# Nanobody substitutions against Vibrio tapetis TusB/DsrH

The target is the putative sulphur relay protein TusB/DsrH from Vibrio tapetis: MLHIIKTIAGLNDAMQYSNESDEFILVEAAIYAANAGHKDFKLIHVAPERVFLLSADIDARGLNEFVDVRFEVVDFSGWVTLTERHSQTMTWD

The starting nanobody, numbered sequentially along its chain, is: QVQLVETGGGLVQPGGSLRLSCTASGFTVSTNDMTWYRQAPGKQRELVAVISTANDFINYTDSVRGRFTISRDNTKNMVYLQMNSLKPEDTAVYYCNVWRSDSWGQGTQVTVSS

A model of the two together, with the target as the first chain:
């Protein structure tokens, strides 16, 4: 399953209900948690290769130099590719 | 022992509705996270909906959001899945469960076909 996470509250919930094969894309306000200096960075306790960041939301918030480099950054085309490799998606807001 | 009995499945036309019921025994629905899963022929069982007691929180897979509604009746120890605007891709055996349990019921068959 691909978890589409729009908020930090949604990040906490998605981590609780995920399985080992699940992947995560952080979008909108959830992108702030990808900064290692953010208090909610600790919510991301899965392997970093399972977590993806939407470049548009990083750019919109000026976070390019603050997000942890271990997370893969994807554009909208990359988001489509992530969606296609999973049988279903679940959005958390 | 945890036991789960799913009922309410059937054959419906596209756009139709069904209400699935889950009777739970061996545990209390009100104090556990409850889920609905489905399994189409030749596919793995997939999560459809979750209802959490701890957070008063409900979520769905995006393919069913706005069409399906999970609910529970704590006095009857039951969980429901109201399925509206059914599509052929919703054809599957539907299972309820408590989150992370390996104990499965027989499920209930839902078939959406003209």

All structures and outcomes here are computed predictions, with no laboratory measurement behind them.

## Trial 1: Val50Trp

Would you expect Val50Trp to destabilise the complex?

Yes, it is predicted to. The binder's Val50, in CDR2, rests against target Tyr17. Tryptophan keeps that contact and reaches target Met90 and Trp92, but its bulky rings may fit poorly here. Valine stays.

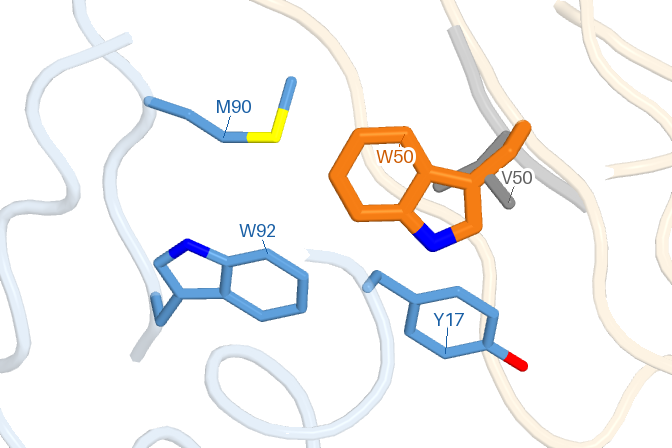
Val50Trp with target Tyr17, Met90 and Trp92, showing the old side chain in gray, the new in orange and the target's residues in blue. These views use one predicted model apiece and draw its polar contacts as dashes; only those that persist from model to model count as bonds in the text.

## Trial 2: Arg100Thr

Is Arg100Thr harmful or helpful?

Neither, by the prediction, so it is not kept. CDR3 loses the hydrogen bond from Arg100 to the backbone of target Ser18. Its neighbour Trp99 gains one to the backbone of target Gln16, which may compensate.

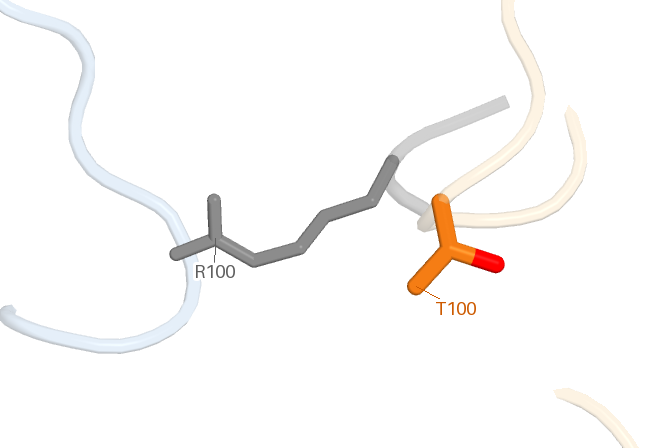
Arg100Thr, with the old binder laid onto the new pose and no target residue near enough to draw.

## Trial 3: Asn59Tyr

Is Asn59Tyr enhancing, neutral or detrimental for affinity?

Strongly detrimental, as modelled, and it is dropped. Asn59, in CDR2, lies against target Met90 and Trp92 and hydrogen-bonds to the backbone of target Thr91. The variant has no reliable docked structure, perhaps because tyrosine cannot reproduce the small amide's fit.

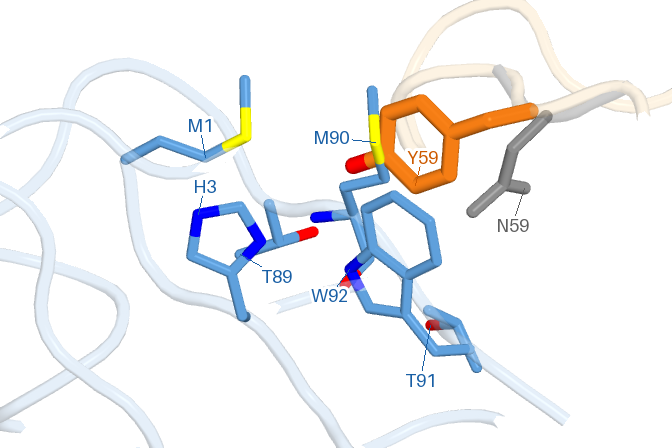
Asn59Tyr laid onto the earlier pose, with target residues including Met90, Thr91 and Trp92.

## Trial 4: Val50Lys

True or false: Val50Lys would boost affinity.

False; predicted affinity falls sharply, and valine stays. The binder can no longer be placed with confidence. Lysine may put a charge where valine offers a nonpolar surface to target Tyr17.

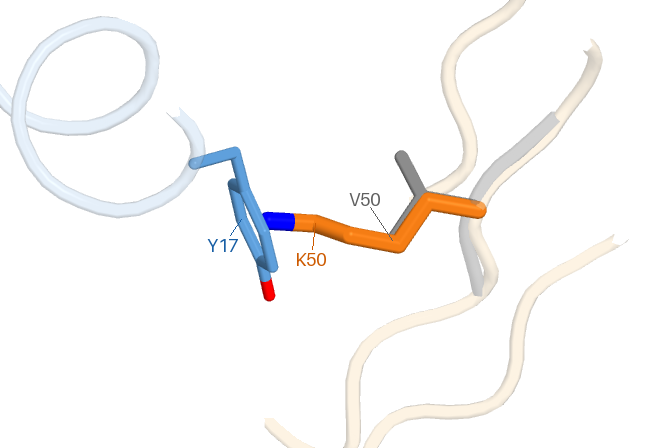
Val50Lys laid onto the earlier pose, with target Tyr17.

## Trial 5: Phe57Trp/Asn59Lys

True or false: Phe57Trp/Asn59Lys would outperform the best design so far.

False, it is predicted to do far worse and is discarded. Phe57, in CDR2, touches target Asp13, Tyr17 and Trp92. The pair enlarges that ring and removes the amide that bonds to target Thr91. No dependable pose emerges, and the blame cannot be divided.

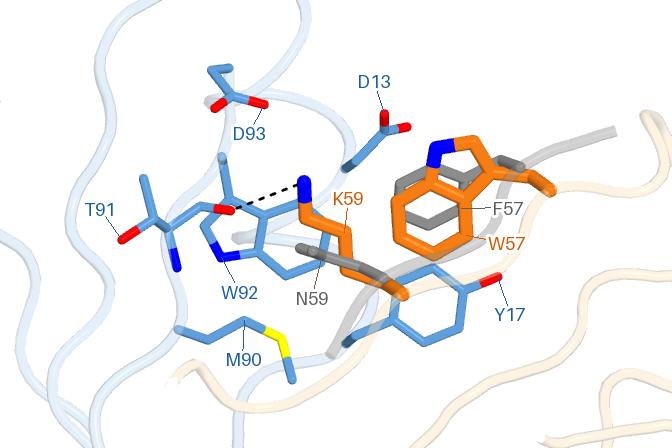
Phe57Trp/Asn59Lys with target residues including Asp13, Tyr17, Thr91 and Trp92.

## Trial 6: Trp99Tyr

Should I worry about what Trp99Tyr does to binding?

No, it is predicted to improve binding. In CDR3, Trp99 leans on target Tyr17, while tyrosine touches both Tyr17 and Gln16. The smaller ring may settle more comfortably against this end of the target's helix. Tyr99 is carried forward.

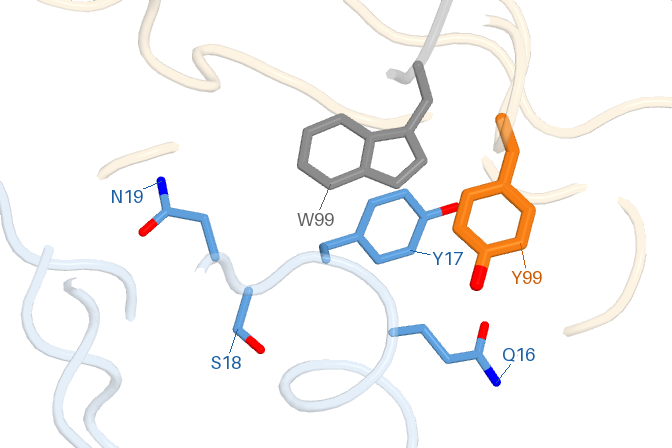
Trp99Tyr with target Gln16, Tyr17, Ser18 and Asn19.

## Trial 7: Asn59Ile

Would you expect Asn59Ile to destabilise the complex?

Yes, severely, according to the prediction, so asparagine stays. Isoleucine might seem suited to target Met90 and Trp92, but its side chain cannot hydrogen-bond to the Thr91 backbone. That may be why the pose becomes uncertain.

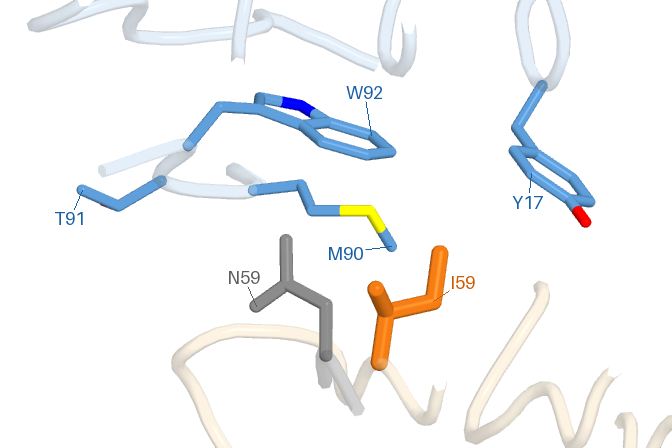
Asn59Ile with target Tyr17, Met90, Thr91 and Trp92.

## Trial 8: Thr35Trp

Is Thr35Trp harmful or helpful?

Very harmful, the prediction suggests, and it is rejected. In the best design so far, Thr35 of CDR1 touches target Tyr17. Tryptophan does too, so the contacts do not explain the drop, though crowding is plausible.

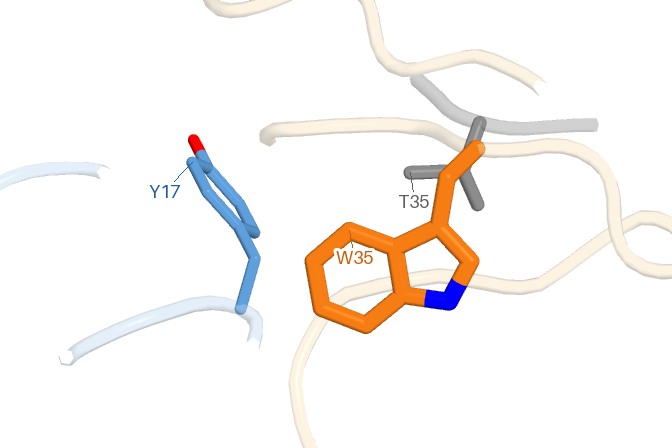
Thr35Trp with target Tyr17.

## Trial 9: Thr35Ser

Is Thr35Ser enhancing, neutral or detrimental for affinity?

Neutral, as computed, so threonine stays. Serine lacks threonine's methyl group and loses steady contact with target Tyr17. That contact seems dispensable, and staying small may matter more here.

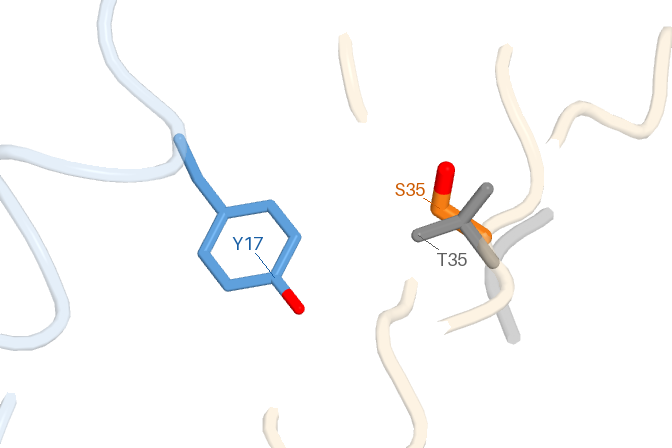
Thr35Ser with target Tyr17.

## Trial 10: Val50His

True or false: Val50His would boost affinity.

False; predicted affinity drops steeply, and the substitution is dropped. No trustworthy pose is found. Like lysine, histidine brings polarity and extra size beside target Tyr17, where a modest nonpolar group appears to suit better.

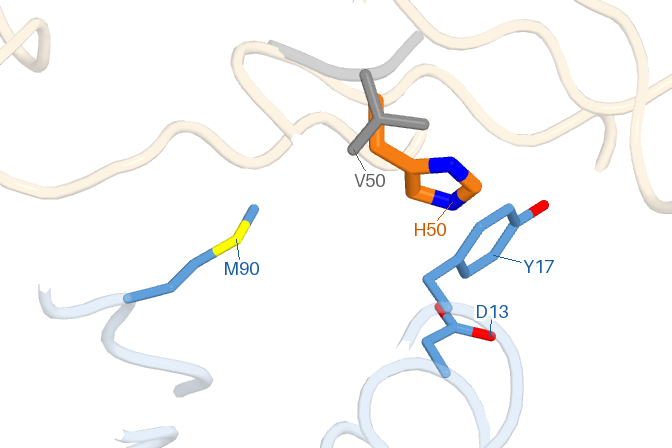
Val50His with target Asp13, Tyr17 and Met90.

## Trial 11: Asn59Leu

True or false: Asn59Leu would outperform the best design so far.

False, it is predicted to fall far short and is not kept. Again the binder's placement is unresolved. Leucine is close to asparagine in shape, which suggests that the amide's bond to the target's Thr91 backbone matters beyond size alone.

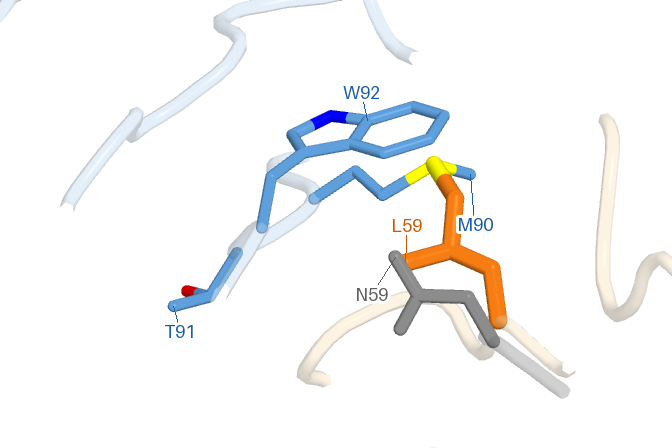
Asn59Leu with target Met90, Thr91 and Trp92.

## Trial 12: Ser52Ile

Should I worry about what Ser52Ile does to binding?

No, binding is predicted to strengthen. Ser52, in CDR2, hydrogen-bonds to target Tyr17 in the starting design but has no steady contact by this stage. Isoleucine nestles against target Asp13 and Tyr17, probably filling spare room, while the binder's Phe57 loses touch with Asp13. Ile52 is carried forward.

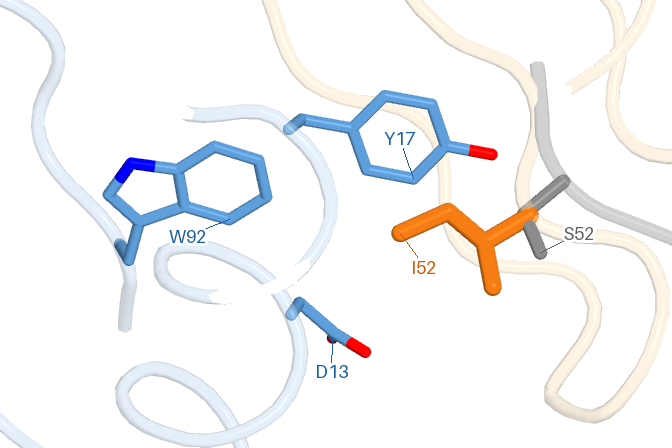
Ser52Ile with target Asp13, Tyr17 and Trp92.

## Trial 13: Val50Met/Phe57Arg

Would you expect Val50Met/Phe57Arg to destabilise the complex?

No, the complex is predicted to be far more stable, and both substitutions are carried forward. Methionine, nonpolar and flexible, keeps valine's contact with target Tyr17. Phe57 by now touches only target Trp92; arginine retains that contact and adds a salt bridge to the negatively charged target Asp13.

Elsewhere in the binder, Ile52 reaches Trp92, Asn55 hydrogen-bonds to Asp13, and Arg100 regains its bond to the target's Ser18 backbone. Binder Thr35 and Tyr99 let go of target Tyr17 and Gln16, respectively. The salt bridge is an attractive explanation, but neither substitution is tested alone.

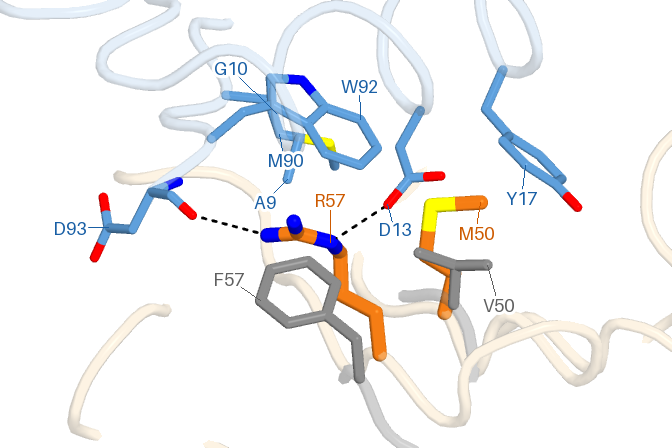
Val50Met/Phe57Arg with target residues including Asp13, Tyr17, Met90 and Trp92.

## Trial 14: Arg100Met

Is Arg100Met harmful or helpful?

Harmful, by the prediction, so arginine stays. The bond to the target's Ser18 backbone disappears, and binder Arg57 slips off target Trp92. Threonine loses the same bond without cost in an earlier design, so the surrounding adjustments may decide the result.

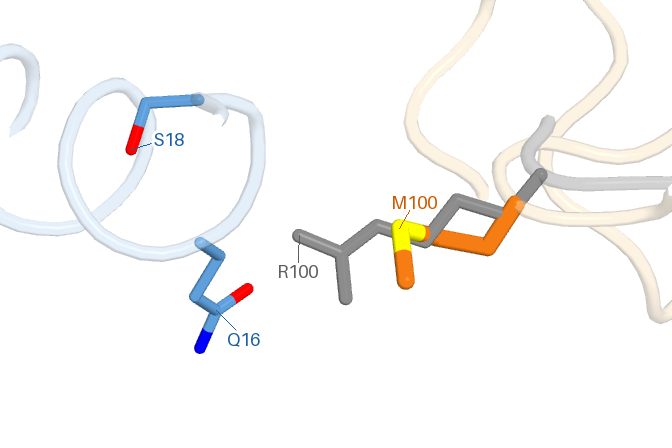
Arg100Met with target Gln16 and Ser18.

## Trial 15: Met50Phe/Tyr99Leu

Is Met50Phe/Tyr99Leu enhancing, neutral or detrimental for affinity?

Strongly detrimental, as modelled, and neither is kept. Phe50 extends from target Tyr17 to Met90 and Trp92, much as tryptophan does. Leu99 still touches Tyr17 but lacks the hydrogen bond that Tyr99 now makes to the target's Ser18 backbone. Binder Ile52 and Arg57 leave Trp92, and Asn55 loses target Asp13. Either substitution could be responsible.

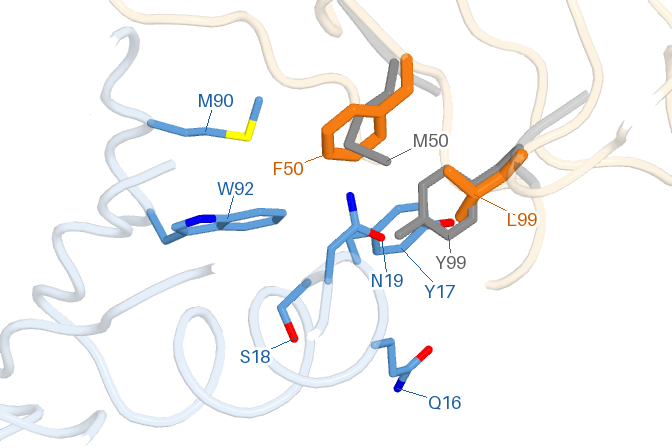
Met50Phe/Tyr99Leu with target residues including Tyr17, Ser18, Met90 and Trp92.

## Trial 16: Ile52Ser

True or false: Ile52Ser would boost affinity.

False; predicted affinity falls a long way, and isoleucine stays. Ile52 touches target Asp13, Tyr17 and Trp92, whereas serine holds none of them steadily. Binder Asn55 also loses Asp13, Arg57 loses Trp92, and Arg100 loses target Ser18. Isoleucine seems to brace its neighbours as well as fill space.

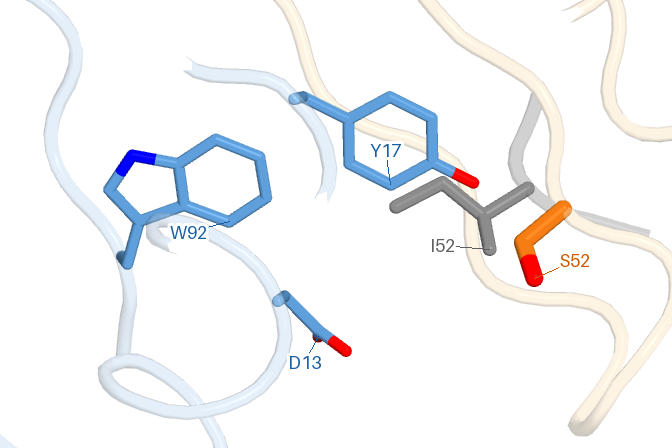
Ile52Ser with target Asp13, Tyr17 and Trp92.

## Trial 17: Ile52Leu

True or false: Ile52Leu would outperform the best design so far.

False, it is predicted to underperform and is set aside. Leucine keeps only the contact with target Tyr17, while binder Asn55 and Arg57 lose target Asp13 and Trp92, respectively. The two side chains are isomers, so isoleucine's branching close to the backbone probably fits better.

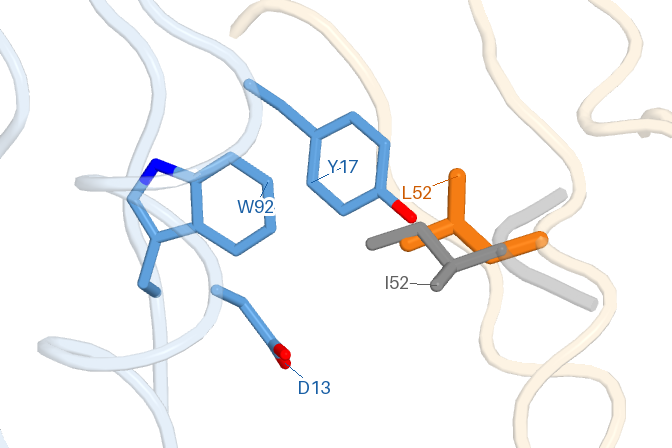
Ile52Leu with target Asp13, Tyr17 and Trp92.

## Trial 18: Arg57Lys/Asn59Tyr

Should I worry about what Arg57Lys/Asn59Tyr does to binding?

Yes, binding is predicted to become much weaker, and the pair is rejected. Lysine keeps the salt bridge to target Asp13 but misses Trp92. Tyrosine still touches target Met90 and Trp92, but hydrogen-bonds to Asp13 instead of the Thr91 backbone.

Binder Ile52 and Asn55 also lose contacts, although Arg65 gains a salt bridge to target Asp93. Asn59Tyr fares badly alone in an earlier design, so lysine's share is unknown.

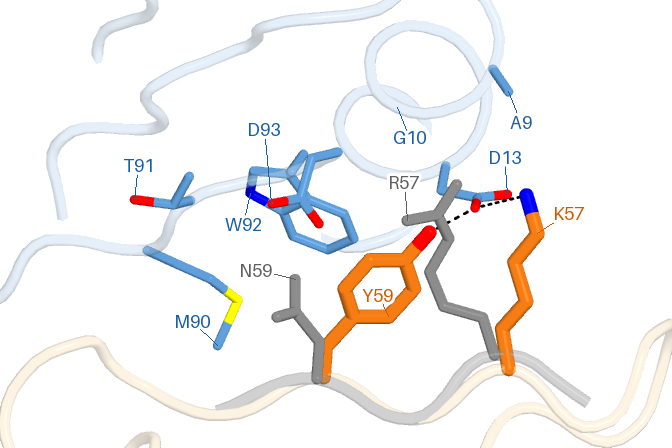
Arg57Lys/Asn59Tyr with target residues including Asp13, Met90, Thr91 and Trp92.

## Trial 19: Asn55Phe

Would you expect Asn55Phe to destabilise the complex?

Yes, it is predicted to, so asparagine stays. Asn55, in CDR2, hydrogen-bonds to target Asp13. Phenylalanine's ring cannot do so and finds no lasting contact, while binder Arg57 loses target Trp92. A polar partner seems better suited to this carboxylate.

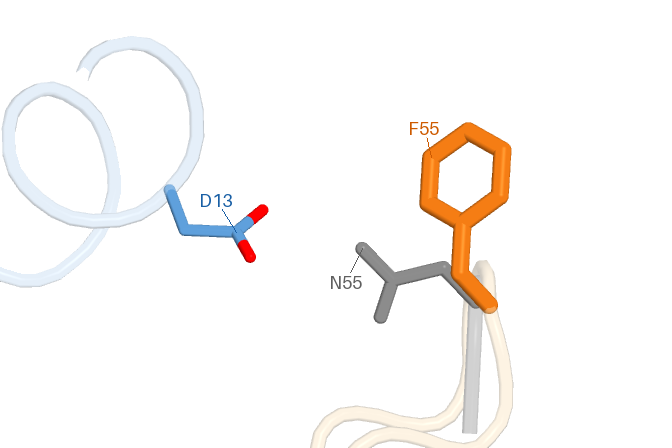
Asn55Phe with target Asp13.

## What does this target want from a binder?

The best design overall comes from trial 13 and carries Val50Met/Ser52Ile/Phe57Arg/Trp99Tyr. It has a confidently modelled interface and is predicted to bind far better than the starting nanobody.

Its sequence is: QVQLVETGGGLVQPGGSLRLSCTASGFTVSTNDMTWYRQAPGKQRELVAMIITANDRINYTDSVRGRFTISRDNTKNMVYLQMNSLKPEDTAVYYCNVYRSDSWGQGTQVTVSS

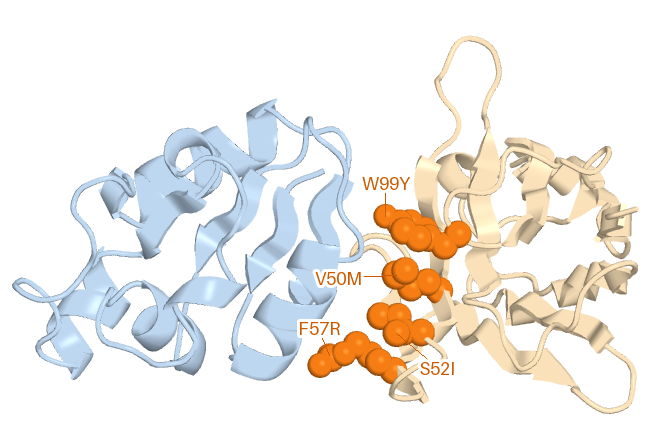
The final complex, with the target pale blue, the binder pale orange and the side chains that differ from the start as orange spheres.

Around target Tyr17, the predictions favour closely fitting side chains: valine or methionine at binder position 50, isoleucine at 52, tyrosine at 99 and something small at 35. At target Asp13, they favour polar and positive partners, namely Asn55 and Arg57, although arginine's benefit is seen only together with Met50. Binder Arg100 bonds to the target's Ser18 backbone and appears worth keeping in the final design.

Along the target's C-terminal strand, the predictions favour Asn59, which touches Met90 and Trp92 while bonding to the Thr91 backbone. Every variant replacing it does far worse. Binder framework residues Glu46, Leu47, Thr61, Asp62 and Arg65 also hold this strand, and Asp33 in CDR1 hydrogen-bonds to target Tyr17, but none of these is varied.

The predictions argue against bulk at binder position 35, aromatic or charged side chains at 50, and hydrophobic replacements for Asn55 or Asn59. Reaching more of the target is not enough: the favoured designs fit it closely while preserving the neighbouring hydrogen bonds.